A glutamate on one of the target's helices, hydrogen-bonded to the tip of the starting nanobody's CDR2, is the most distinctive residue of this site. The target is a DNA-binding protein from Bacilli, possibly a single domain of it. All structures and binding outcomes here are predicted, not measured.

Target: MMLLPIRSRVLHFIATEKSAHITEVMAGLEADYGSERQFTRANFVEHLLSLKENGLIDEESHLMTEEGDLQIVYAINDEGINTINKYLPKKWRLNG

Starting nanobody: EVQLVESGGGLVQAGGSLRLSCAASGSDFSINTMGWYRQAPGKQRVVVASITSGGVIVYSNSVKGRFTISRDNAKNTVYLQMNSLKPEDTAVYYCWLRDDYGTFYWGQGTQVTVSS

Predicted starting complex, target first:
Amino acid sequence: MMLLPIRSRVLHFIATEKSAHITEVMAGLEADYGSERQFTRANFVEHLLSLKENGLIDEESHLMTEEGDLQIVYAINDEGINTINKYLPKKWRLNG
Amino acid sequence: EVQLVESGGGLVQAGGSLRLSCAASGSDFSINTMGWYRQAPGKQRVVVASITSGGVIVYSNSVKGRFTISRDNAKNTVYLQMNSLKPEDTAVYYCWLRDDYGTFYWGQGTQVTVSS
Repeated sequence: MMLLPIRSRVLHFIATEKSAHITEVMAGLEADYGSERQFTRANFVEHLLSLKENGLIDEESHLMTEEGDLQIVYAINDEGINTINKYLPKKWRLNG
Repeated sequence: EVQLVESGGGLVQAGGSLRLSCAASGSDFSINTMGWYRQAPGKQRVVVASITSGGVIVYSNSVKGRFTISRDNAKNTVYLQMNSLKPEDTAVYYCWLRDDYGTFYWGQGTQVTVSS
């Protein structure tokens, strides 16, 4: 299967799950992207921040890990869905 | 309204097992992420395990290999099988559901006590 760029796949993952935090995103994408050098938490922080700053996902809630990390739960918004349906290849679209 | 009812807690000796169940109503659980928090005495409530609607599973590091989360969408129920229990696992365990907007709901909790 031809893979999306990782940031686009992050957006798509959050859209299909409706909401996710970074650990869920990374767990969900590991099978397809986990061997890539850029598959790091730091890069996924940057992907999520970029998607939020571009208005495609929203910070909605948070949780605390046992390690003391605050993880932000991001929810998909209408602009994120529209972006998927306008720009992603047909097989990835969520027109429904 | 979303309602979550936990069961299966109790007192168990170290090394033992318990299975927690959480029945949910008032939402379409086939599309929601569900999971478990725990809160030990004097500590913050922290995530133990989650399972997304697509089947993506996340565990805290302290429970990997010992706990297994699963879901039965036909029964609107999530389970937590807890094996090789340690005194450090003693806590109130809360089932939670995350809705389409990312908002968490949780139940009243069930006490798990692991004696040494």

Numbering runs sequentially along each chain, not by an antibody scheme. That glutamate is target Glu17. The binder's CDR2 covers it and target Glu24, CDR3 reaches the strands bearing target Ser61 and Val73, and the framework lies along target Leu63 to Glu67. Each variant is made from the best design so far, the parent.

## Variant 1: Gly102

Basically, tyrosine in place of Gly102 pushes predicted binding downward. This CDR3 glycine's backbone hydrogen-bonds to target Ser61, whereas tyrosine meets target Leu49, Ile72 and Glu59. The new contacts apparently cannot repay the loss of that bond and others, including binder Arg38's salt bridge to target Glu66.

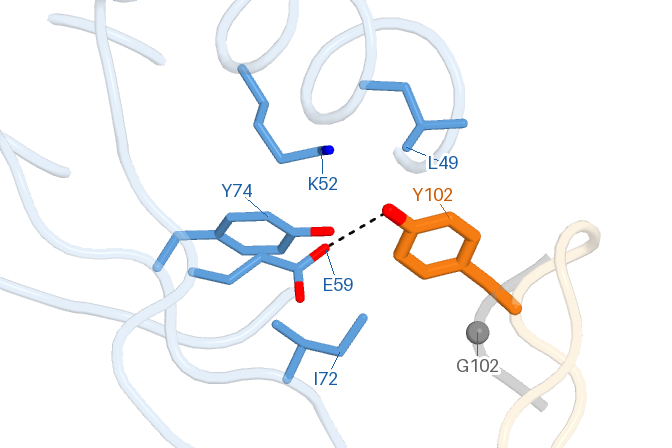
Tyrosine (orange) in place of Gly102 (gray, overlaid on the new pose), with target Leu49, Glu59 and Ile72 in blue. In every panel, a dashed line is a polar contact in that particular model; the description keeps to bonds found in a majority of the models.

## Variant 2: Arg98

Here asparagine in place of Arg98 lowers predicted binding sharply. From CDR3, arginine hydrogen-bonds to target Ser19, pairs with Glu24 and rests against Val73. Asparagine, probably lacking the necessary reach and charge, leaves no reliable pose.

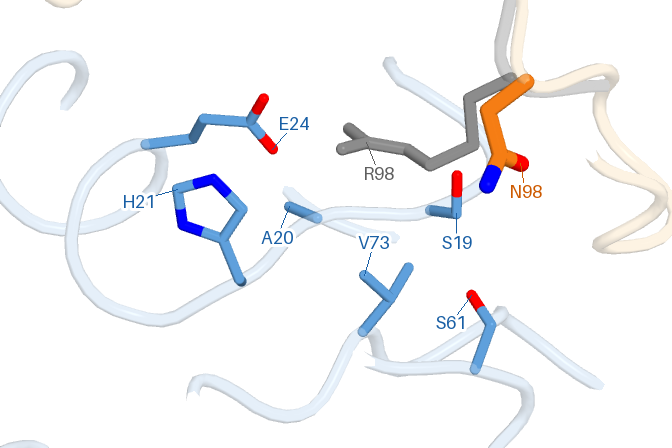
Asparagine in place of Arg98, overlaid on the parent's pose near target Ser19, Glu24 and Val73.

## Variant 3: Asp100

From what the model says, valine in place of Asp100 likely diminishes binding. Both CDR3 side chains lie against target Lys18, so contacts alone give no reason. A polar group may suit the lysine better.

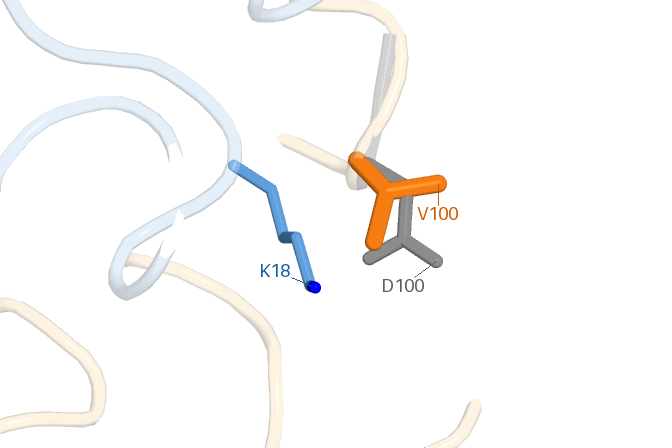
Valine in place of Asp100, beside target Lys18.

## Variant 4: Tyr101

Entry for arginine in place of Tyr101; relative to the parent, predicted binding improves. Either residue only grazes target Glu60 and Ala75 from CDR3. Positive charge may complement this acidic surface at a distance. The swap carries forward.

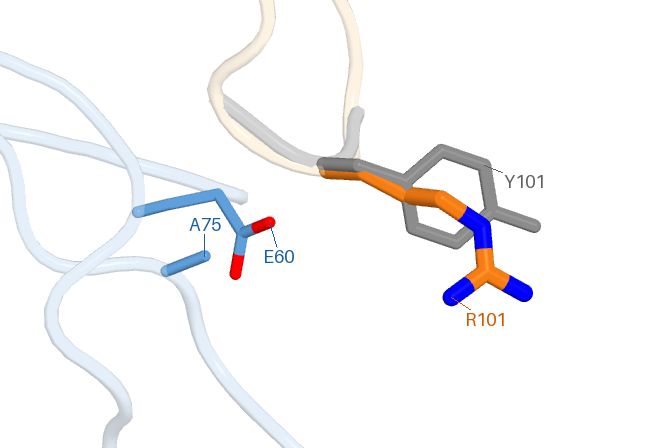
Arginine in place of Tyr101, near target Glu60 and Ala75.

## Variant 5: Phe104

Basically, tyrosine in place of Phe104 pushes modelled binding downward. The CDR3 ring still covers target Ser61 and Val73 but leaves Leu63, and binder Val47 loses target Thr65. The added hydroxyl seems ill suited to this largely nonpolar patch.

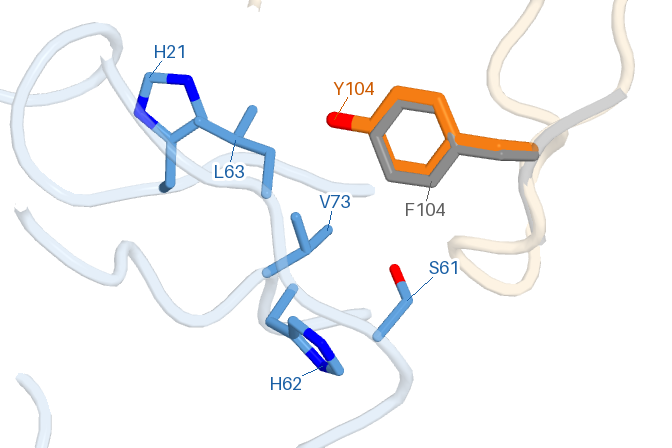
Tyrosine in place of Phe104, with target Ser61, Leu63 and Val73.

## Variant 6: Asp100

Here glutamate in place of Asp100 lowers expected binding. Contact with target Lys18 persists, and binder Val56 gains target Glu24. Since the charge is unchanged, the extra length may be the cost.

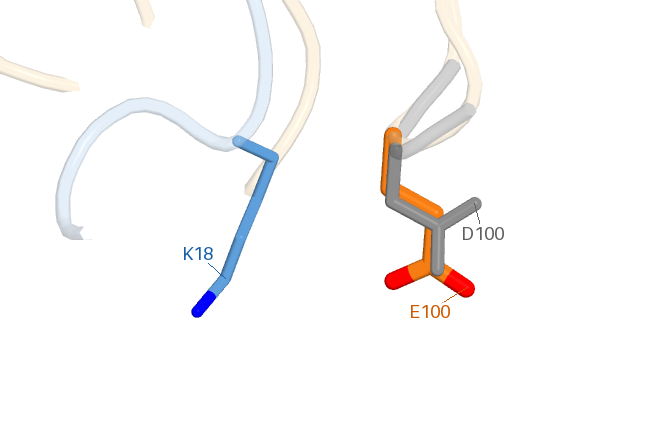
Glutamate in place of Asp100, beside target Lys18.

## Variant 7: Ile31, Ser50, Thr52

From what the model says, valine in place of Ile31, tyrosine in place of Ser50 and proline in place of Thr52 likely diminish binding greatly. The pose shifts. In CDR2, Tyr50 hydrogen-bonds to target His21, but Pro52 gives up threonine's hold on target Glu17 and Glu24, and binder Ser53 loses its bonds to Glu17. CDR1's Val31 makes no lasting contact. No single swap can be blamed.

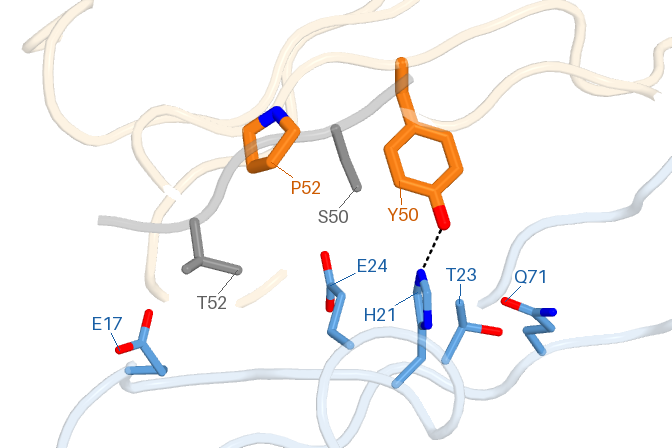
Tyrosine and proline in place of Ser50 and Thr52, with target Glu17, His21 and Glu24.

## Variant 8: Thr52

Entry for histidine in place of Thr52; relative to the parent, computed binding deteriorates. Histidine keeps a hydrogen bond to target Glu17 but leaves Glu24. Binder Ser53 and Gly54 lose their bonds to Glu17, although binder Asn32 gains one. The rigid ring may be displacing the loop tip.

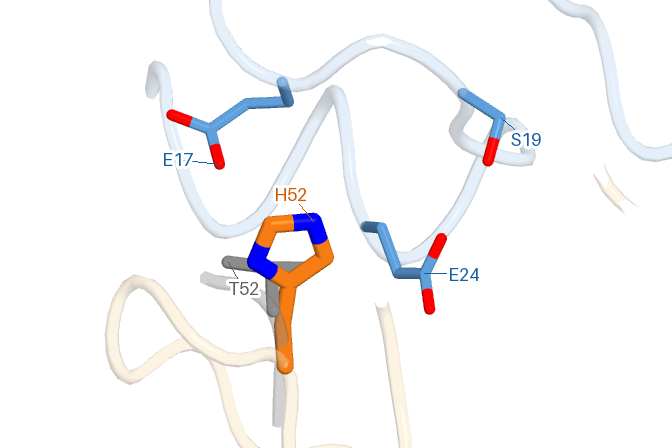
Histidine in place of Thr52, with target Glu17, Ser19 and Glu24.

## Variant 9: Ser50, Arg98, Gly102

Basically, arginine in place of Ser50, isoleucine in place of Arg98 and aspartate in place of Gly102 push predicted binding far downward. No dependable pose emerges. Losing Arg98's bonds to target Ser19 and Glu24 could suffice, but the swaps are not separated.

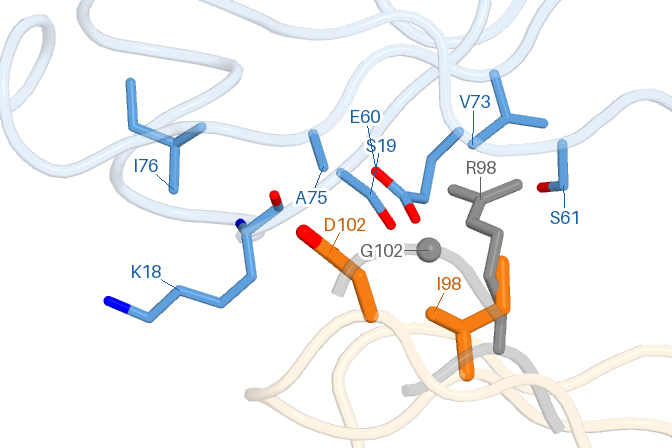
Isoleucine and aspartate in place of Arg98 and Gly102, overlaid on the parent's pose near target Ser19, Ser61 and Val73.

## Variant 10: Ile57

Here tryptophan in place of Ile57 lowers modelled binding. Both residues merely brush target Ala27 from CDR2, and binder Ser50 gains a hydrogen bond to target Glu24. The contacts do not explain the decline.

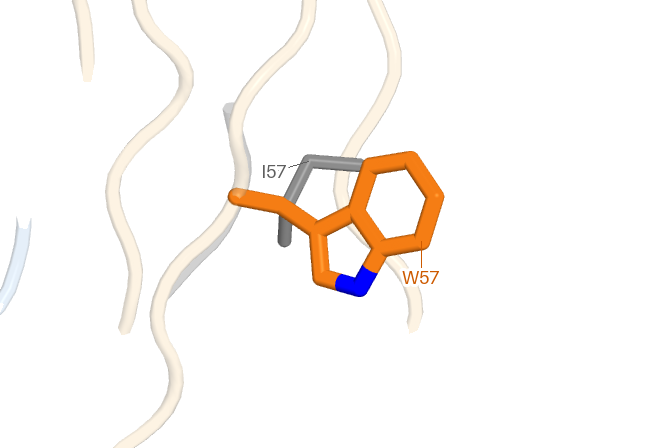
Tryptophan in place of Ile57, with no target residue near enough to draw.

## Variant 11: Val58

From what the model says, tyrosine in place of Val58 likely diminishes binding severely. This CDR2 valine sits against target Thr23 and Glu24, while tyrosine keeps only Thr23. The ring is probably too bulky to settle against the helix.

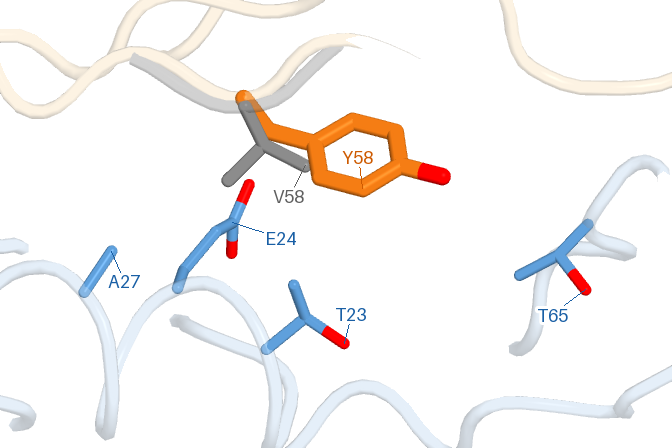
Tyrosine in place of Val58, with target Thr23, Glu24 and Ala27.

## Variant 12: Ser53, Arg98, Arg101

Entry for aspartate in place of Ser53, tyrosine in place of Arg98 and threonine in place of Arg101; predicted binding deteriorates steeply. The binder cannot be placed with confidence. Removing both arginines and adding an acid beside target Glu17 plausibly clashes with the site's negative charge, though each swap's share is unknown.

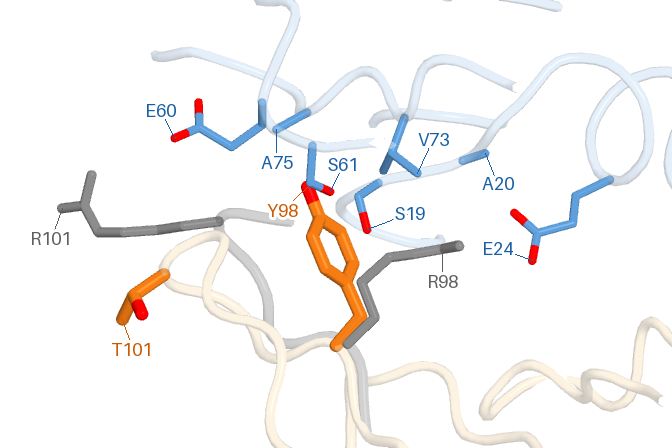
Tyrosine and threonine in place of Arg98 and Arg101, overlaid on the parent's pose near target Ser19, Glu24 and Glu60.

## Variant 13: Thr52

Basically, methionine in place of Thr52 pushes computed binding upward. Threonine's hydrogen bond to target Glu17 goes, but methionine stays against Glu17 and Glu24 and also reaches target Phe13 and Ala20. A flexible, nonpolar chain seems to fill this space as histidine cannot. This becomes the parent.

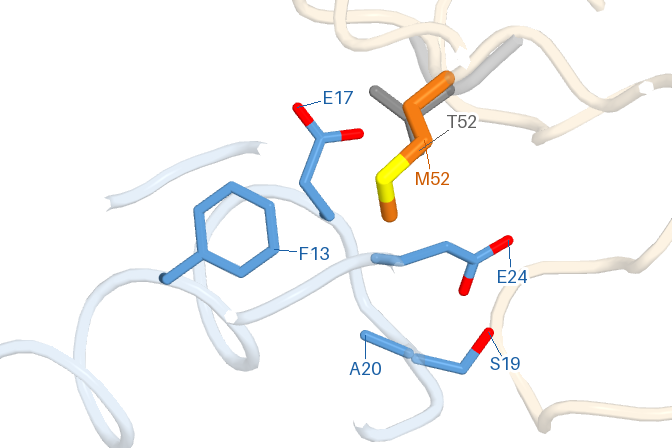
Methionine in place of Thr52, among target Phe13, Glu17, Ala20 and Glu24.

## Variant 14: Ser50

Here proline in place of Ser50 lowers predicted binding. In the current parent, serine hydrogen-bonds to target Glu24. Proline touches that glutamate but has no donor to offer, which may explain the loss.

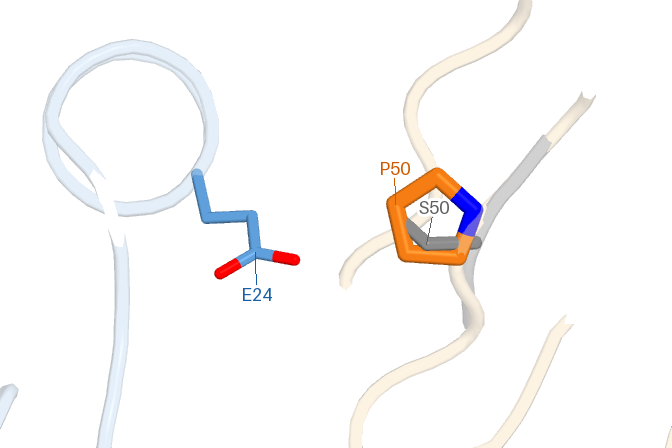
Proline in place of Ser50, beside target Glu24.

## Variant 15: Asp100

From what the model says, asparagine in place of Asp100 likely has little effect on binding. Contact with target Lys18 remains, and binder Val46 picks up target Met64. Alongside the valine and glutamate results, this suggests that a short polar side chain matters more than charge. The parent keeps aspartate.

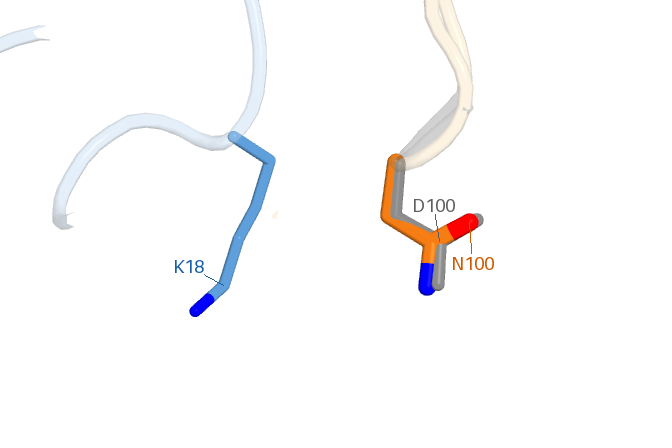
Asparagine in place of Asp100, beside target Lys18.

## Variant 16: Asn32, Ser53, Gly54

Entry for serine in place of Asn32, isoleucine in place of Ser53 and tyrosine in place of Gly54; relative to the parent, modelled binding improves. Both CDR2 positions retain their backbone bonds to target Glu17. Isoleucine trades serine's side-chain bond for packing against target Glu17 and Lys18, and tyrosine covers target Thr16 and Glu17. CDR1 position 32 has no stable contact either way. Added packing plausibly helps, but no swap is isolated. All three carry forward.

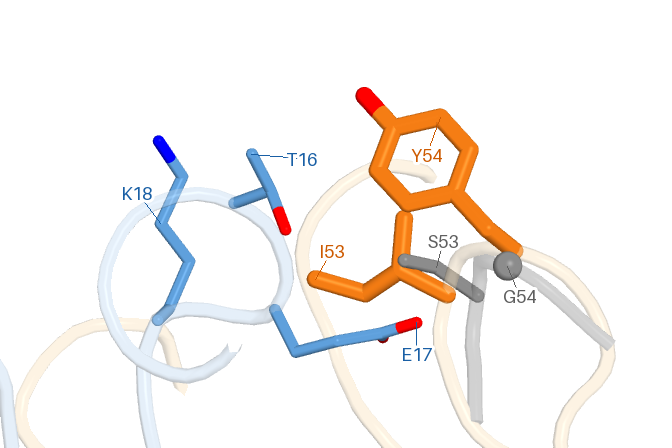
Isoleucine and tyrosine in place of Ser53 and Gly54, with target Thr16, Glu17 and Lys18.

## Variant 17: Met52, Arg101, Phe104

Basically, asparagine in place of Met52, tyrosine in place of Arg101 and serine in place of Phe104 push expected binding far downward. No trustworthy pose remains. Removing the nonpolar side chains that meet target Phe13 and Leu63, along with a favorable arginine, probably weakens CDR2 and CDR3 together.

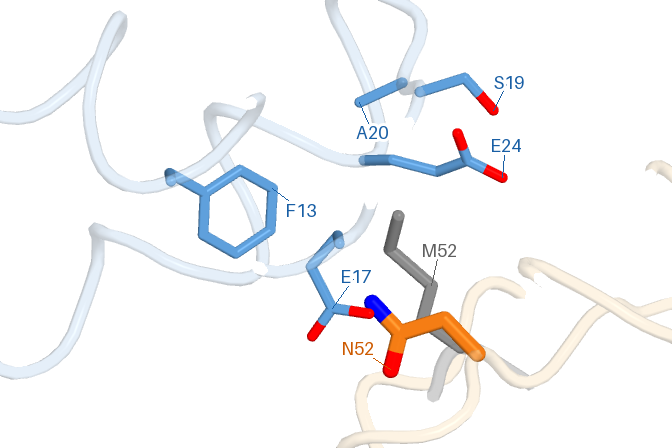
Asparagine in place of Met52, overlaid on the parent's pose near target Phe13, Glu17, Ala20 and Glu24.

## Variant 18: Val58

Here phenylalanine in place of Val58 lowers predicted binding sharply. Like tyrosine, it keeps target Thr23 and loses Glu24, and binder Phe104 also slips off target Leu63. This points to ring bulk, rather than tyrosine's hydroxyl, as the problem.

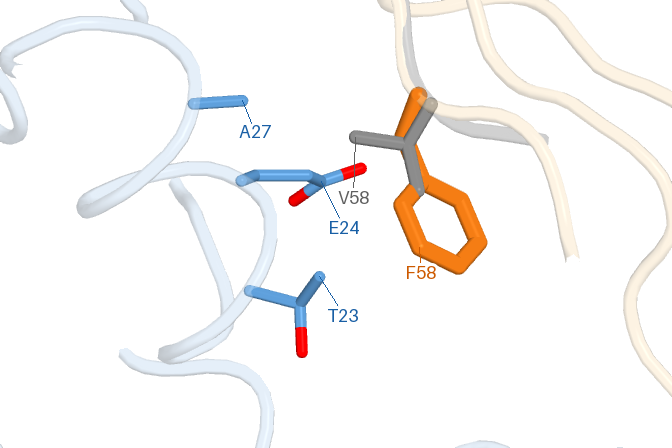
Phenylalanine in place of Val58, with target Thr23, Glu24 and Ala27.

## The resulting design

The best design is variant 16, carrying Ser32, Met52, Ile53, Tyr54 and Arg101. It is predicted to bind far better than the start, with a confidently modelled interface.

Final nanobody: EVQLVESGGGLVQAGGSLRLSCAASGSDFSISTMGWYRQAPGKQRVVVASIMIYGVIVYSNSVKGRFTISRDNAKNTVYLQMNSLKPEDTAVYYCWLRDDRGTFYWGQGTQVTVSS

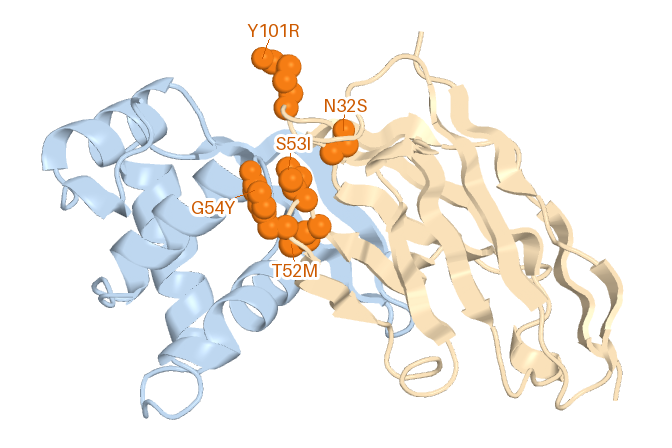
The final complex, with the target pale blue, the binder pale orange and the changed side chains as orange spheres.

## What this target wants

In CDR2, the predictions favor packing around target Glu17 while preserving the backbone bonds to it. That means flexible, nonpolar Met52, with Ile53 and Tyr54 supported only jointly with Ser32. Beside target Glu24, they favor a small hydrogen-bond donor at binder position 50 and compact valine at 58.

In CDR3, they favor Arg98 bridging target Ser19 and Glu24, short polar aspartate or asparagine at binder position 100, arginine at 101, glycine at 102 and phenylalanine at 104. The framework's contacts, including Val47's backbone bond to target Met64 and Arg38's salt bridge to target Glu66, are present in the final design but never tested directly.

The predictions argue most strongly against replacing binder Arg98 or putting an aromatic ring at 58. They also disfavor proline at 50, histidine at 52, tryptophan at 57, valine or glutamate at 100, and tyrosine at 102 or 104.